# Side-chain changes in a minibinder against a sigma-70 factor

The target was an RNA polymerase sigma-70 factor from Sphingobacteriaceae.

Target sequence: MTAYSTYTDQEITTFLKEGDQLAFTEIYNRYSGLLYAYAFKLTADRDVTKDMTQELFISLWDNRSELELKTSLSAYLYTAIRYKFLKQVAHQKVKAGYAEKFLQTFESGISSTEDYIEEKDLIRTVEKLVSELPPKMARAFVMSKLEFRTHQEIAEELNISEKTVKNLISQAAVQLKPKIGLSLLTVILFS

Starting binder sequence: MLKFLSEKEQKEYDKYSRENYERNKEEYKKVLEETGSELKHTDLMVRNSIKAIIRFLKEYIKRKQ

Structure prediction before any mutation:
């Protein structure tokens, strides 16, 4: 039990941002077990889960001064652990069966009970981000990452070289990656 | 390429993805010709592609139980 055991999450987050190690310890005490259990449901692997939760808290401490809560600390932490899992999948550090479990959670455990609503929001997000790209770059990116066309097929369709296709897709990925959040589809798009 | 698929499953997805593109190809061409808008063309491709990906993933999950 820390000196902060009766403080709200918002109050201890303020102290965390100032570098208070006791505030960090209190956040760890409140959330480490819950986040571990959640991450284990995603990975089904104790070592990967341990690494993910440890990395989350290391990152929380290291980036504490730049921490910006848009909702609650709880929402921030659960979003962060999902991002850690998606990075593991994207870098092929988890078995394919773990991706299947995440997809099941995505379909059944999404904050919305209606798949249509989440699908619509994802479409809008991707449309907005892609619309910020030059037209030919946007089209090459969509054909490659969403339609899974080969560079040769894209080159033929757009009447450009395969080298140009590769460059356009790479440039698009660089521009979009920091703007698009880590979701199931971003794992697909940038993996 | 969906990295979590086996080689056989990836071939199945590739066929599905190509069939989806071919099914929508005429609509994509029509939108570009009627509107002159690359943005509307790209938006339609994004919408249809994401729907197809989500549909495939839902069916994939059901088969894996």

All structures and outcomes here were predicted rather than measured, and real binding may differ.

## Helix 2 and the N-terminal loop

The first step, T42→V with Y60→N in binder helix 2, ranked lower than the starting sequence. T42 had grazed target V130, A138 and V142, while Y60 had rested against target E100. The variant could not be placed reliably, so neither change could be singled out.

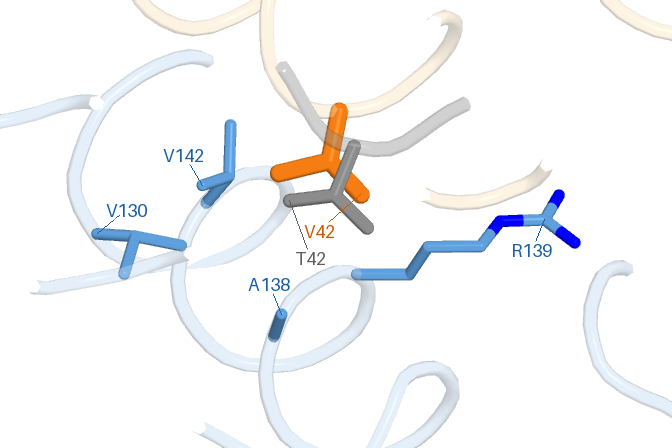
T42→V near target V130, A138, R139 and V142, with the old side chain gray, the new one orange and target residues blue. These views use one predicted model apiece and draw its polar contacts as dashes; the text goes by what most predictions agree on, which may be fewer bonds.

Combining F4→P, E38→Q and K51→R was predicted to destabilize the complex. Loop residue F4 had lain against target A96, A99 and L103; in helix 2, E38 had met target P135, and K51 target I123. No dependable structure emerged, although removing an aromatic ring from a nonpolar patch was a plausible cost.

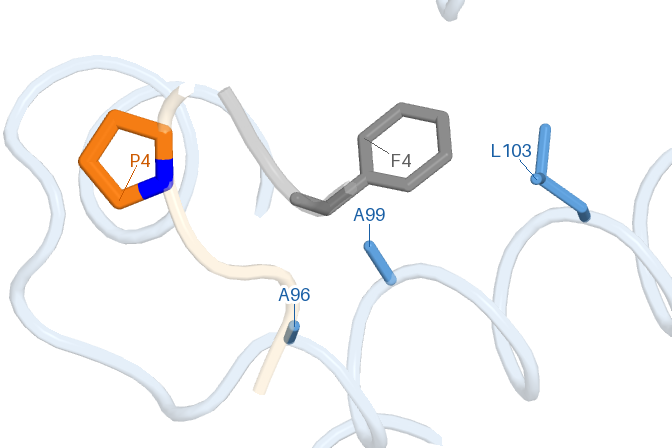
F4→P, overlaid on the earlier pose, with target A96, A99 and L103.

K3→N with D43→S ranked higher, and this variant became the parent sequence. In the loop, N3 kept the contact with target S191 and added Q92. In helix 2, S43 donated a hydrogen bond to target E127, where D43 had brought two negative charges together. Relief of that repulsion probably helped, though neither change was tested alone.

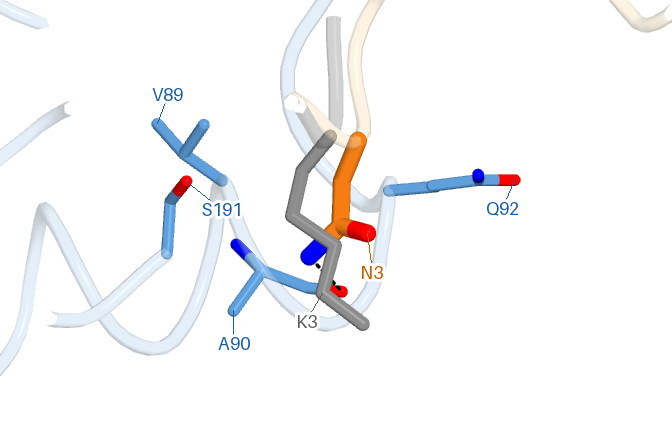
K3→N beside target V89, A90, Q92 and S191.

## The loop and both helices

A much lower rank followed L2→R with Y21→Q. Loop residue L2 had only brushed target I188 and S191, and Y21 in helix 1 had leaned on target E147. Without a trustworthy pose for the variant, these contacts did not explain so large a drop.

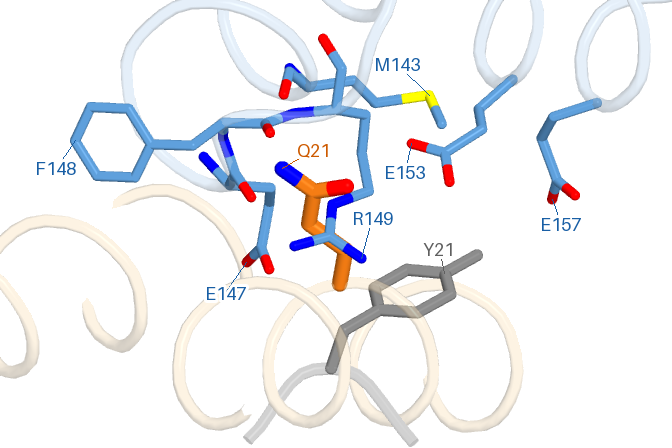
Y21→Q, overlaid on the earlier pose, near target E147, F148 and R149.

On its own, L57→Y was predicted to destabilize the complex strongly. This helix 2 leucine had packed against target L103. The tyrosine variant had no reliable placement, but its larger, hydroxyl-bearing ring may have fitted poorly in a contact between aliphatic side chains.

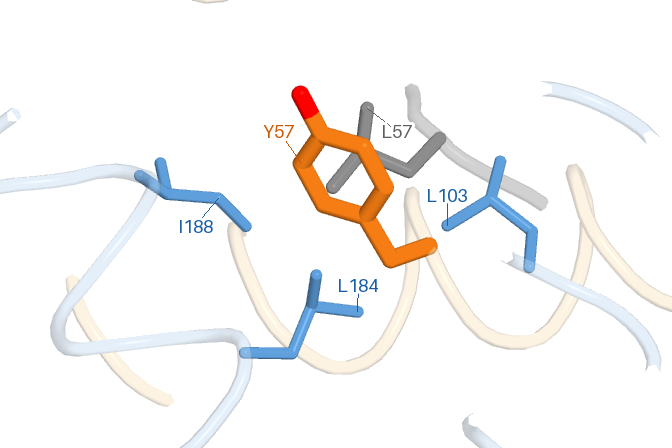
L57→Y with target L103, L184 and I188.

The helix 2 changes S43→Y, K51→E and L57→M together ranked far below the parent sequence. S43 had hydrogen-bonded to target E127, while K51 and L57 had touched target I123 and L103, respectively. The new arrangement was uncertain; crowding at position 43 and added negative charge near an acidic target stretch were both possible causes.

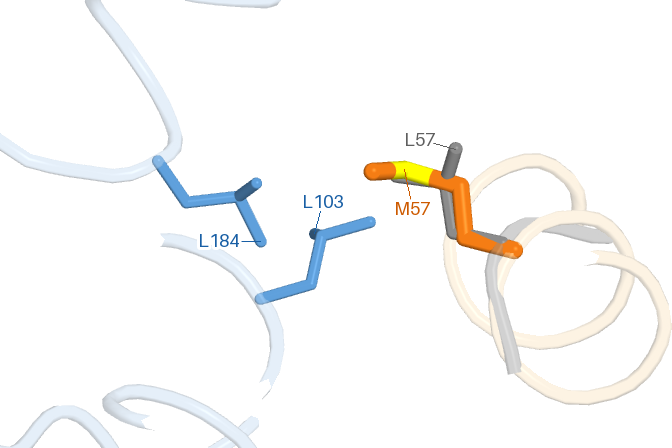
L57→M, overlaid on the earlier pose, with target L103 and L184.

S49→A alone brought a large predicted destabilization. The helix 2 serine had sat against target L146 and hydrogen-bonded to target E147. Alanine lacks only the hydroxyl, which suggested that this polar group mattered, although the variant gave no credible pose to inspect.

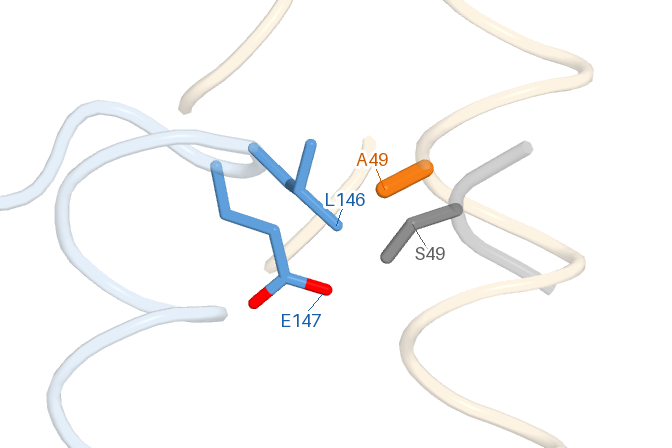
S49→A beside target L146 and E147.

The step pairing F4→K with Y13→W ranked much lower. In the parent sequence, loop residue F4 had contacted target A96, A99 and V187, and Y13 in helix 1 had met target F148. The variant's position was unresolved. Lysine may have suited the nonpolar patch badly, or tryptophan may have been too bulky.

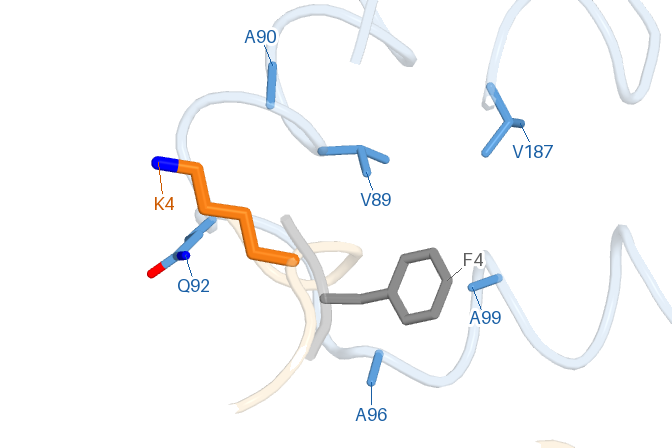
F4→K, overlaid on the earlier pose, near target A96, A99 and V187.

## Helix 1 and the surface around target F148

R18→Q, in helix 1, ranked lower. Arginine had formed a salt bridge with target E153 despite lying against the positively charged target R149. Glutamine hydrogen-bonded to R149 instead, and binder F4 lost its contact with target A96. The salt bridge apparently outweighed the cost of neighboring like charges.

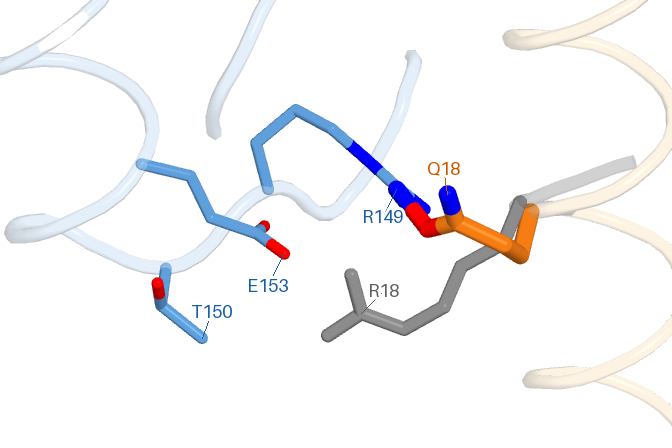
R18→Q with target R149, T150 and E153.

S17→I was predicted to stabilize the complex greatly and was carried into the parent sequence. The helix 1 serine had hydrogen-bonded to the backbone of target E147, whereas isoleucine packed against both E147 and F148. Binder D14 gained contact with F148, binder R18 bonded to its backbone, and binder L2 reached target V187. Better coverage of the F148 ring seemed to outweigh losing the bond from binder S49 to E147 and the contacts of binder I53 with target L146 and F148.

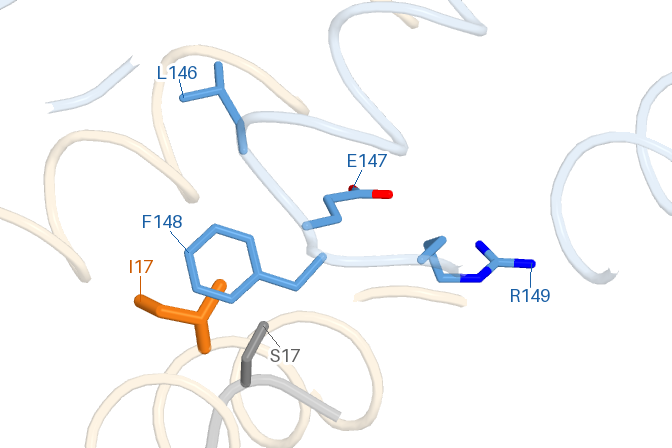
S17→I beside target L146, E147, F148 and R149.

Together, Y21→N, E38→D and H41→Q ranked below the new parent sequence. In helix 1, N21 still touched target E147 but lacked tyrosine's packing and hydrogen bond with target R149. In helix 2, the shorter D38 lost target P135, and Q41 hydrogen-bonded to target R139 where histidine had packed. Reduced reach may have contributed.

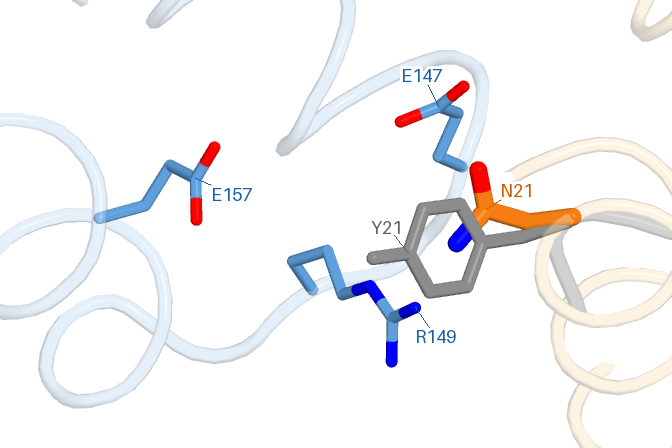
Y21→N with target E147, R149 and E157.

The rank fell sharply with N3→E, R18→Q and Y21→W. Loop residue E3 kept target S191 but lost Q92. Q18 traded its bonds to target E153 and the F148 backbone for one to R149, while W21 retained tyrosine's packing without its hydrogen bond. New polar contacts elsewhere, including a salt bridge from binder E38 to target R139, evidently did not compensate.

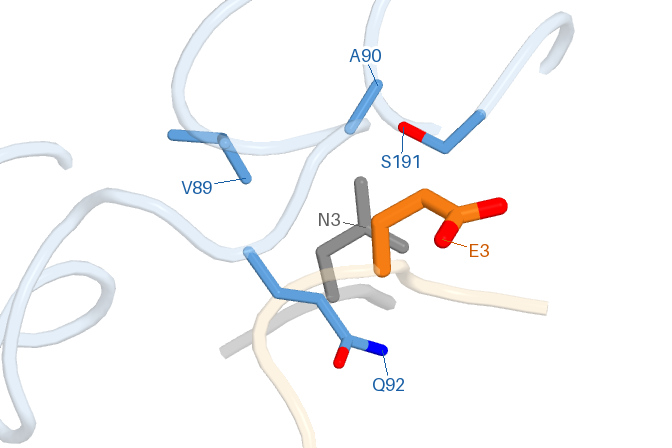
N3→E near target V89, A90, Q92 and S191.

## The chain ends and the helical faces

Near the binder's C terminus, Y60→L, I61→V and K64→N were predicted to destabilize the complex severely. Y60 had lacked a steady partner, and L60 only grazed target L86. Position 61 moved from target L103 to A90, and position 64 lost its faint contacts with target E100 and Q104. The whole pose shifted, separating binder I17 from target F148, so part of the cost may have arisen far from the changes.

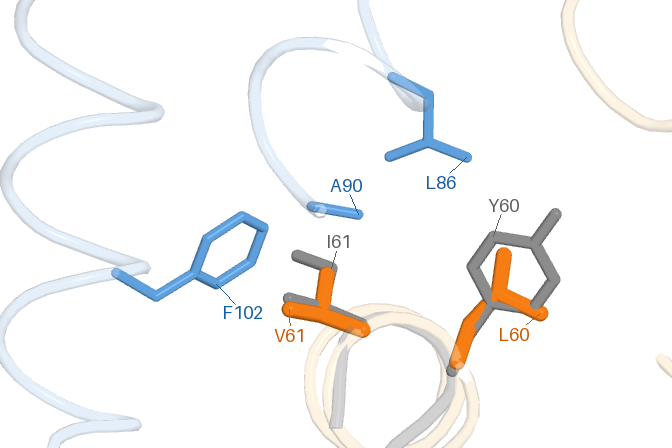
I61→V and Y60→L, with the old binder overlaid on the new pose, near target L86, A90 and F102.

N3→P with Y21→G ranked far lower. Loop position 3 exchanged target Q92 and S191 for V89, and G21 in helix 1 lost target R149 and scarcely reached E147. Proline restricts a backbone and glycine tends to loosen a helix, but this step did not separate their effects.

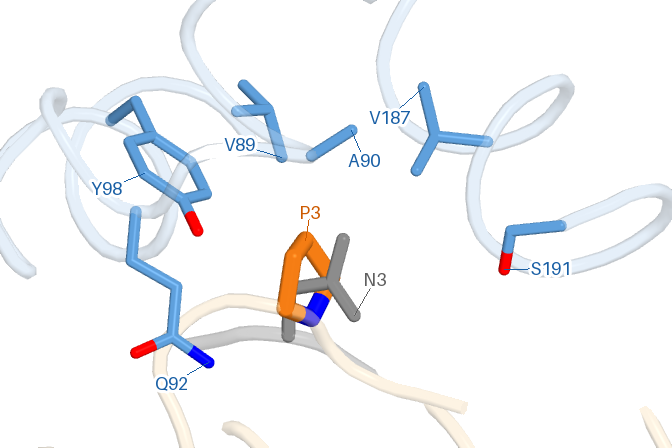
N3→P near target V89, Q92 and S191.

D14→K, Y21→G and H41→L jointly ranked higher, and all three entered the parent sequence. K14 in helix 1 kept the contact with target F148, and L41 in helix 2 kept that with target R139. G21 again made little contact. Elsewhere, binder M1 gained a backbone hydrogen bond with target S191, binder F4 reached target V89, and binder R18 packed against F148. Glycine was therefore tolerated in this company, although the contacts did not reveal which change helped.

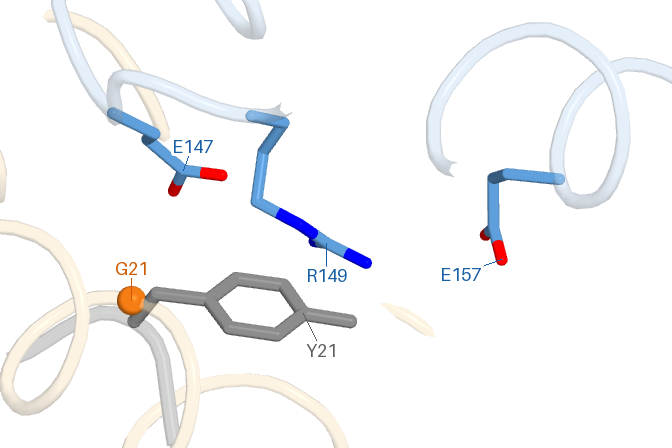
Y21→G with target E147, R149 and E157.

The combination of F4→N, Q10→K and E38→D was predicted to destabilize the complex and was not kept. F4 had nestled among target V89, A99, F102, L103 and V187, whereas N4 held no steady contact, and binder M1 and N3 let go of target S191. Position 10 in helix 1 had no lasting partner in either form. D38 kept target P135 but lost the salt bridge to R139. Both the released loop and the shortened acid could have contributed.

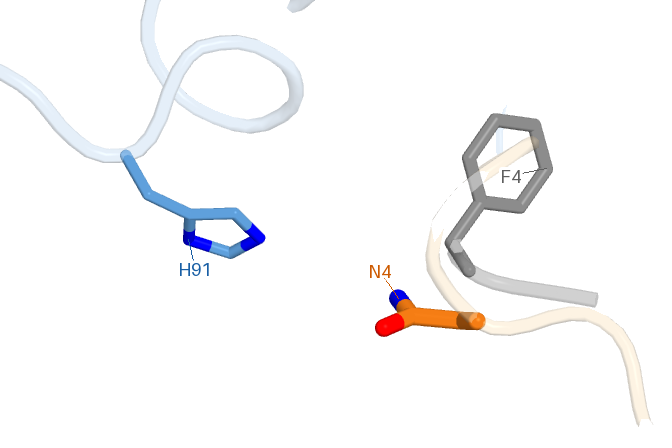
F4→N, with the old binder overlaid on the new pose, near target H91.

## The complete interface

The best design carried K3→N, D14→K, S17→I, Y21→G, H41→L and D43→S. It ranked far higher than the starting sequence, and its interface was predicted with confidence.

Final binder sequence: MLNFLSEKEQKEYKKYIRENGERNKEEYKKVLEETGSELKLTSLMVRNSIKAIIRFLKEYIKRKQ

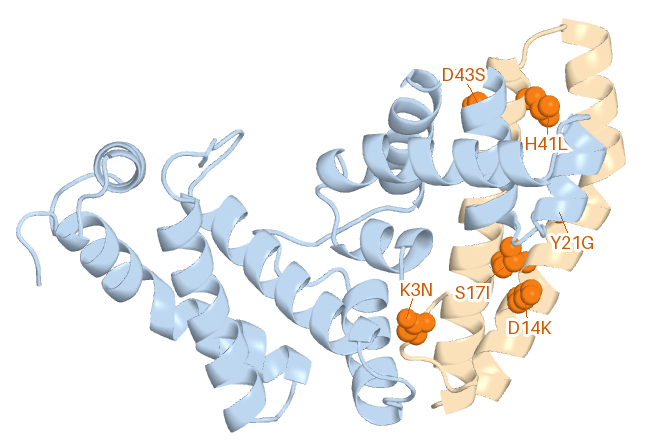
The final complex, with the target pale blue, the binder pale orange and side chains that differ from the start as orange spheres.

The predictions favored nonpolar coverage of target F148, most clearly by isoleucine at binder position 17, alongside an arginine at 18 that reached target E153. Single changes also supported serine at binder position 49, whose final hydrogen bond went to the backbone of target L146, and leucine over tyrosine at 57. Binder V46, I50, I54 and I61 extended the nonpolar face of helix 2, although none was tested alone.

Combined changes suggested a preference for phenylalanine at binder position 4, in the patch around target A99 and V187. They also pointed to a small, neutral hydrogen-bond donor at 43 facing target E127, and a glutamate at 38 long enough to reach target R139. The predictions disfavored variants with polar residues or proline at 4, an acidic or bulky residue at 43, or jointly shortened side chains at the end of helix 2.